Target, a Roadblock/LC7 domain-containing protein from a Myxococcales bacterium: MGATRRLKTMRAILQKIVEETPGARGAIIMGYDGIVIERYKARGSEDFDIDTVVTEFSFRFTELRKAAESLDLGTATDIVLKMERGTMLFRGLTEEFFIVMVLGHSGQMGRGRWKLRQAVPELRAEF

Starting design, a 73-residue minibinder: MTIEETIELAKSYLPDAIIGDIDIQELDDDYYDVAVQGEREDGTPAAMVLIRAKRDDGNPDDYEILSIEKFEN

Predicted complex (target, then binder):
Amino acid sequence: MGATRRLKTMRAILQKIVEETPGARGAIIMGYDGIVIERYKARGSEDFDIDTVVTEFSFRFTELRKAAESLDLGTATDIVLKMERGTMLFRGLTEEFFIVMVLGHSGQMGRGRWKLRQAVPELRAEF
Amino acid sequence: MTIEETIELAKSYLPDAIIGDIDIQELDDDYYDVAVQGEREDGTPAAMVLIRAKRDDGNPDDYEILSIEKFEN
């Protein structure tokens, strides 16, 4: 099973969790170095620059991980950032990669977190 | 009912599960969602309960339950 099939599987998982989370704008799998593995944008969010938005916050996620480790609290693996116009749901996949789902103003955060929790084991199996 | 009572109501729909994450999301116009995740003994996700409620205009500690949905895995 080649790398192209693995990426198609990841995209299908991202599509499912985005489509099953009301108000989701998209989801992206990215390295802490900013390299994108795969993404899916919800219908109506095609012009949303998820890559740029999540890349900018990835540097802040990296700093939060460093802070937690330096304080002997372990690694930060699950972050919710609720903002006036949206919500970011971060979860670690591996030491090198994470997934983020981005929700709009009225996105259902609880369902998004539920879907991410279901998706993480399936995505980890593709690495 | 209070927000604490709403959480307990959601838990009552998960009688055989270990209670995991609890999420409270404030929405526009005094609506909010209470989401309670239930886990199996091995730590895998079993079910989640989503309650939508509306805060009373006259009593900010009182919430009217609008819907309850359960999602199984």

The site on the target comprises helical residues M109, G110, R111, R113, W114, K115, R117 and Q118, loop residues G107 and Q108, and the strand residue K82. All structures and outcomes here are computational predictions, untested by experiment. Each candidate carries edits to the binder and is compared with the reference, the best design up to that point.

The first candidate carries E39W in the binder's second strand, where the glutamate lies against target R117 and forms a salt bridge with it. Predicted affinity decreases, and the starting design remains the reference. The model cannot place the candidate reliably on the target. One possibility is that this version of the interface depends on the charge pair.

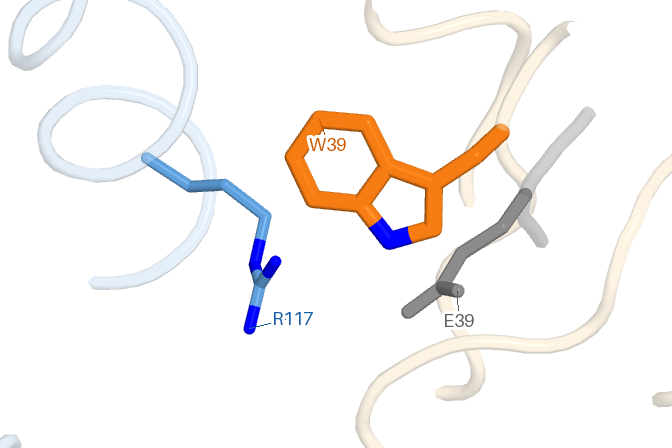
E39W beside target R117, with the old side chain in gray, the new one in orange and target residues in blue. The close-ups each come from a single predicted structure, whose polar contacts are dashed; the text counts only contacts that most of the models share.

A35S, also in the second strand, replaces an alanine that only grazes target G110. Predicted affinity is essentially unchanged, and the edit is not kept. Serine makes the same marginal contact, probably because it is nearly as small.

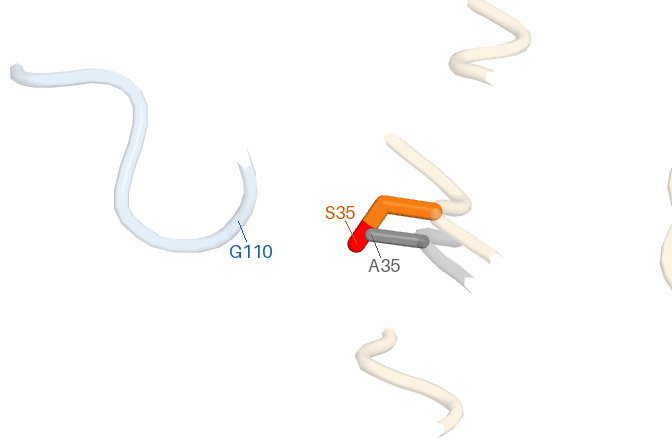
A35S near target G110.

In the first strand, D23Q removes an aspartate that rests on target M109 and R113 and pairs with the charge of R113. This candidate is expected to be a weaker binder and is set aside. No dependable binding arrangement emerges. Glutamine is longer and neutral, so the loss of the salt bridge is a likely cause.

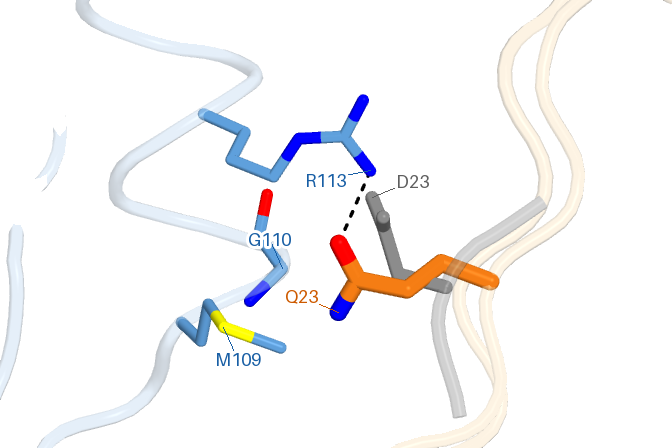
D23Q with target M109, G110 and R113.

T44S alters a binder loop residue that has no persistent contact with the target. Predicted affinity holds level, and the reference stands. Serine makes no lasting contact either, as might be expected of a conservative change away from the interface.

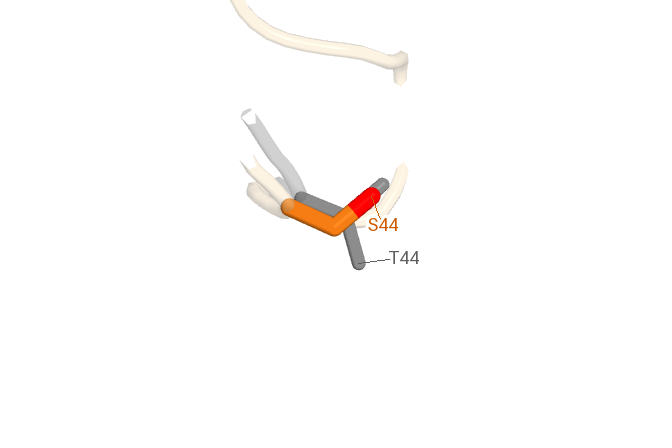
T44S, with no target residue close enough to be drawn.

At the binder's C-terminus, N73V replaces an asparagine that touches target W114 and Q118 and hydrogen-bonds to the latter. The candidate is expected to bind about as well as the reference and is not adopted. Valine keeps only the W114 contact, which suggests that the terminal hydrogen bond contributes little.

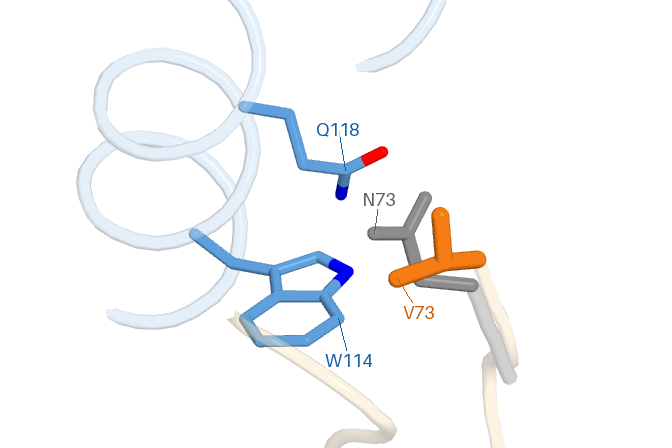
N73V with target W114 and Q118.

Q25I changes a first-strand glutamine that hydrogen-bonds to the backbone of target G107 and M109 and also sits against M109. The result is a decrease in predicted affinity, so glutamine stays. The position of the binder on the target becomes uncertain. Isoleucine has no polar side-chain atoms and would probably leave those backbone groups without a partner.

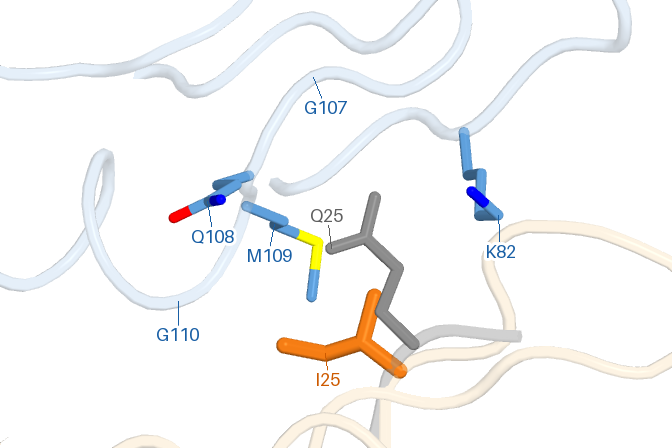
Q25I with target K82 and G107 through G110.

F71D, in the binder's C-terminal loop, replaces a phenylalanine that leans on target R111. This candidate is expected to be a stronger binder and becomes the reference. The aspartate forms salt bridges with target R111 and K115, and both touches and hydrogen-bonds to W114. Binder E69 also pairs with R111, while binder D23 and P45 gain contact with target G110 and R117, respectively. Binder D28 stops resting on target H105. A carboxylate probably complements this positively charged patch better than an aromatic ring does.

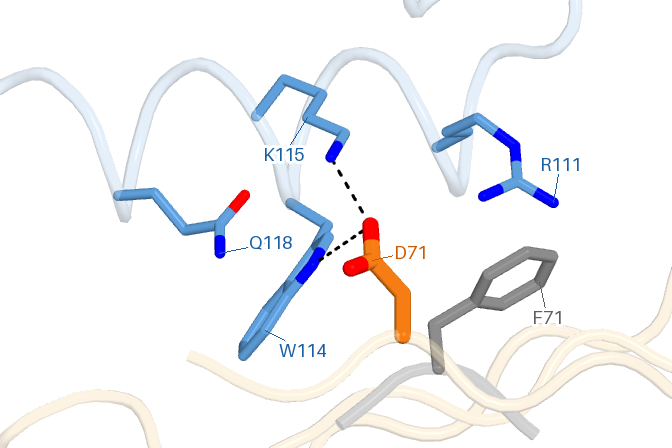
F71D with target R111, W114, K115 and Q118.

A35E lengthens and charges the second-strand alanine, which in the new reference sits directly against target G110. Predicted affinity decreases sharply, and the edit is dropped. The model finds no convincing way to seat the binder. Since serine was tolerated, the likely problem is a large, charged side chain in the narrow space over the glycine.

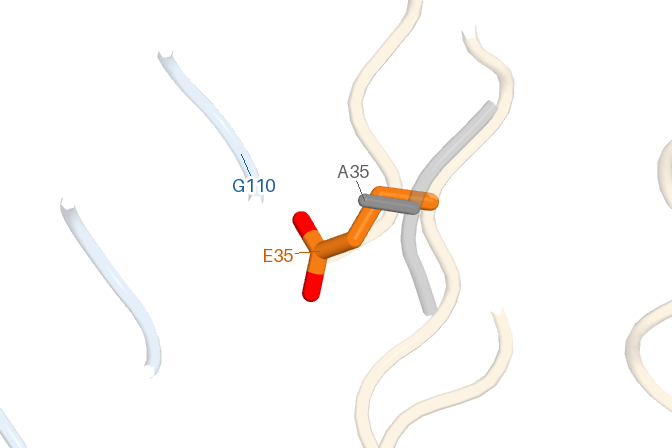
A35E facing target G110.

The next candidate combines Q25D and A46G. Q25 supplies the hydrogen bonds to the backbone of target G107 and M109, while third-strand A46 only brushes target W114. Predicted affinity shows no clear change, and neither edit is retained. D25 gives up the backbone bonds but stays against M109 and forms a salt bridge with target K82. G46 remains peripheral, and binder D28 regains target H105. The new charge pair may offset the lost bonds, which isoleucine could not do.

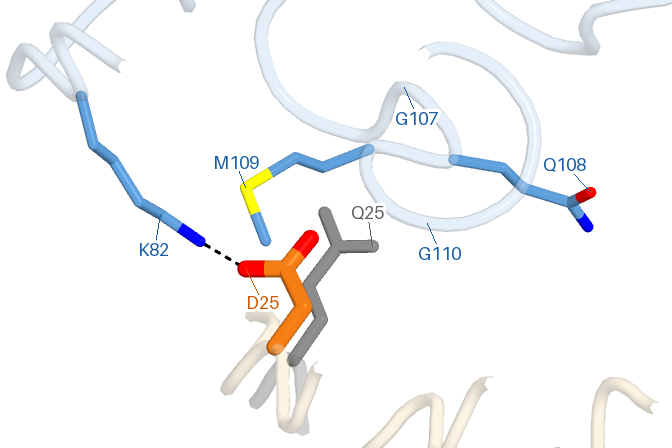
Q25D with target K82 and G107 through G110.

L27I and S67N are tested together. First-strand L27 has only a faint contact with target S106, and fourth-strand S67 has no consistent contact. Predicted affinity increases, and both edits enter the reference. I27 stays clear of the target, whereas N67 reaches target R111. Binder L50 now meets target Q108, and the backbone of binder L66 hydrogen-bonds to R111, which loses its contact with binder M48 and its salt bridge with binder E69. E69 takes over from D71 in hydrogen-bonding to target W114. The rearrangement around R111 may explain the gain, but neither edit is tested alone.

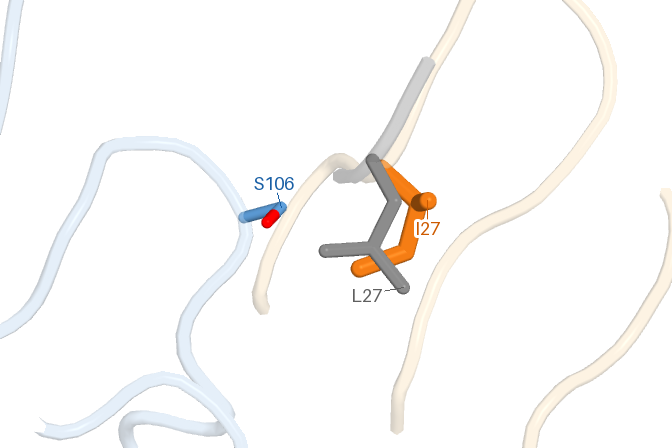
L27I near target S106.

P45M and A47Y replace a loop proline that rests on target W114 and a third-strand alanine that scarcely reaches it. The candidate is expected to be a much weaker binder and is discarded. M45 has no stable contact, Y47 remains marginal, and the backbone of binder G43 loses its hydrogen bond to target R117. New contacts from binder A46 to target W114 and from binder D71 to target Q118 do not appear to compensate. The rigid proline may be needed to shape this loop, although Y47 could share the blame.

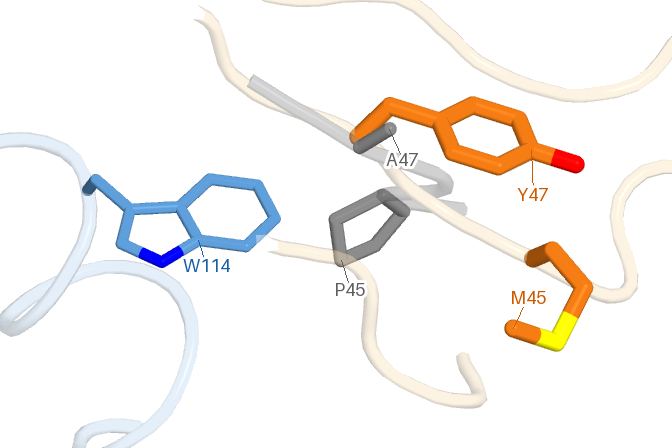
P45M and A47Y near target W114, with the old binder overlaid on the new pose.

P45Y replaces the same proline, and its contact with target W114, without a second edit. Predicted affinity decreases steeply, leaving the reference in place. Tyrosine makes no sustained contact, and target R117 loses both its packing against binder E39 and its hydrogen bond to binder G43. This single change supports the inference that proline positions the loop as well as touching W114.

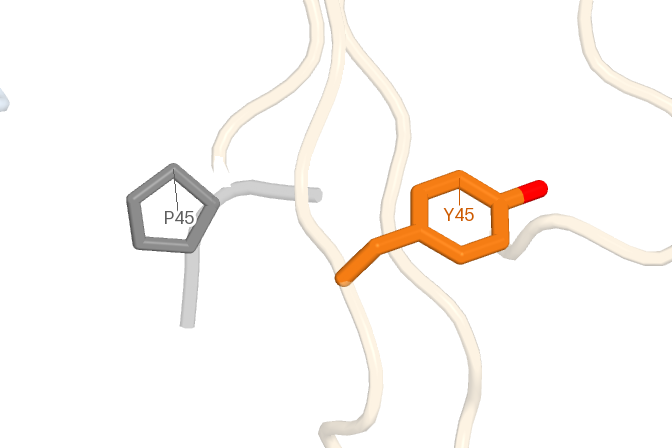
P45Y, with the old binder overlaid on the new pose and no target residue near enough to be drawn.

Q37M is paired with A46L. Second-strand Q37 lies on target W114 and hydrogen-bonds to target R117, while A46 is at the edge of W114. A weaker binder is expected, and the pair is not kept. Methionine touches target G110, R113 and W114 but cannot preserve the hydrogen bond, and L46 stays marginal. A polar side chain may suit position 37 better, though the effects of the two edits cannot be separated.

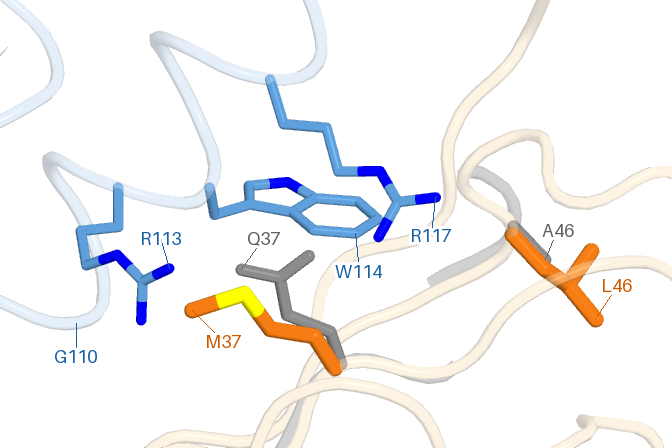
Q37M and A46L with target G110, R113, W114 and R117.

P45W and A46I replace the proline on target W114 and the adjacent alanine that skims it. The decrease in predicted affinity is large, and both edits are dropped. W45 spreads over target W114, R117 and Q118, while I46 adds little. Binder D71 loses its contact with W114 and a hydrogen bond it makes to Q118 in the reference. Broader packing apparently does not substitute for proline, although I46 may also contribute.

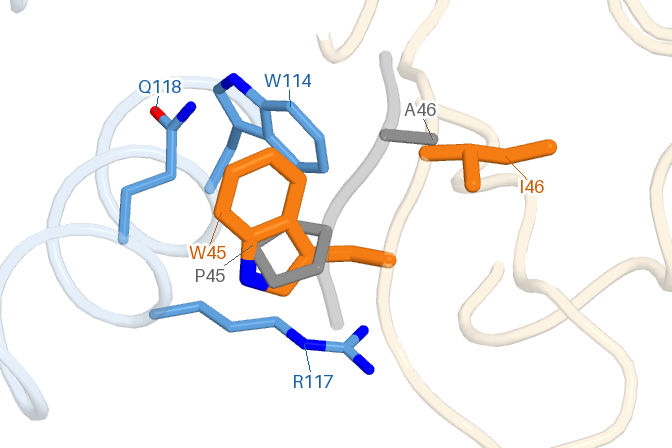
P45W and A46I with target W114, R117 and Q118.

In the third strand, L50E replaces a leucine that contacts target Q108. Predicted affinity stays about the same, and leucine is retained. The glutamate hydrogen-bonds to Q108 and to the backbone of target R111, and lies against R111 in a salt bridge. Binder L66 loses its backbone hydrogen bond to that arginine. This loss, together with the cost of stripping water from a carboxylate, may cancel the gains.

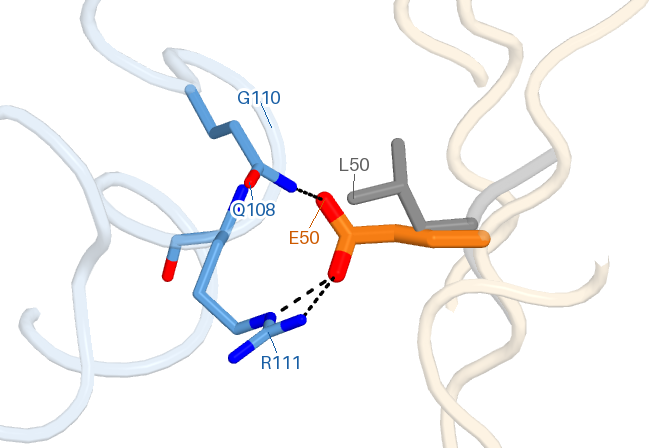
L50E with target Q108, G110 and R111.

E39W is tested again, now in a reference containing F71D, L27I and S67N, where E39 still rests on target R117 and forms the salt bridge. This time the candidate is expected to be a stronger binder, and it becomes the reference. Tryptophan packs against R117, plausibly through a cation–π interaction. Binder P45 gains contact with target Q118 and binder N67 hydrogen-bonds to target R111, while the hydrogen bonds from binder Q37 to R117 and from binder L66 to R111 disappear. The intervening edits may anchor the binder well enough to spare the salt bridge, though the contacts do not establish this.

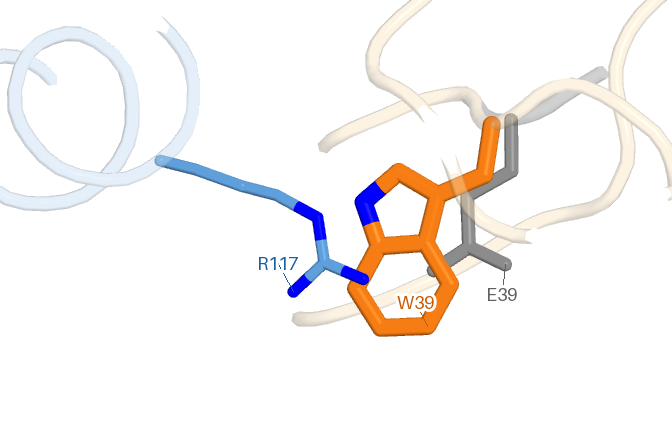
E39W beside target R117.

A35I and L66K replace the alanine against target G110 and a fourth-strand leucine that lightly touches target Q108 and R111. Predicted affinity decreases greatly, and the reference is unchanged. No reliable bound arrangement is found. Isoleucine may crowd G110, as suspected for glutamate, and lysine may be repelled by R111; either could be responsible.

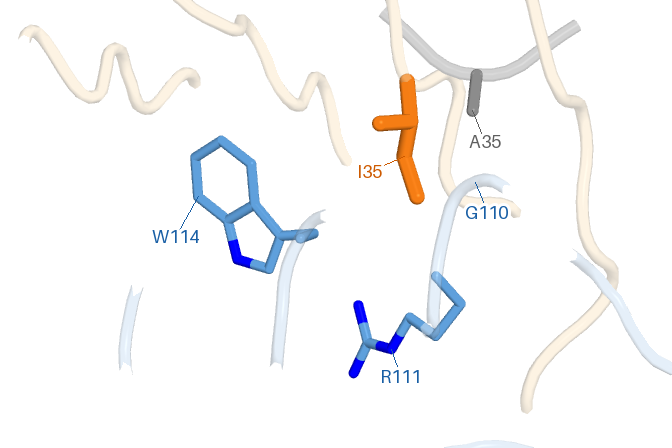
A35I with target G110, R111 and W114.

The best design carries L27I, E39W, S67N and F71D. It is expected to be a much stronger binder than the starting design, and its interface is modelled with confidence.

Its sequence: MTIEETIELAKSYLPDAIIGDIDIQEIDDDYYDVAVQGWREDGTPAAMVLIRAKRDDGNPDDYEILNIEKDEN

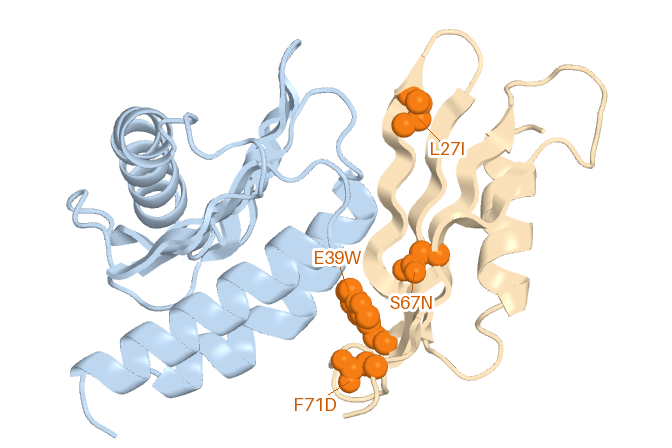
The complete final complex, with the target in pale blue, the binder in pale orange and side chains that differ from the start as orange spheres.

Against this target, the predictions favor a binder that meets the basic helical face with acidic and polar groups while covering target W114. Binder D21 and D23 pair with target R113, and binder E69 with target K115. Binder N67 hydrogen-bonds to target R111, and position 71 does better with aspartate than phenylalanine, ending up against target W114 and Q118. Binder Q37, P45 and M48 also cover W114. Position 25 appears to need a polar side chain, either glutamine for the target backbone or aspartate for target K82. Tryptophan at position 39 is favored against target R117, but only in the background of the other retained edits.

The predictions argue against neutralizing binder D23, placing a hydrophobic residue at position 25, enlarging position 35 much beyond alanine or serine, or replacing P45, whose loop presents the G43 backbone to target R117. Binder positions 44, 50 and 73 tolerate the substitutions tried, and the results at 45 and 50 show that additional contacts alone need not increase predicted affinity.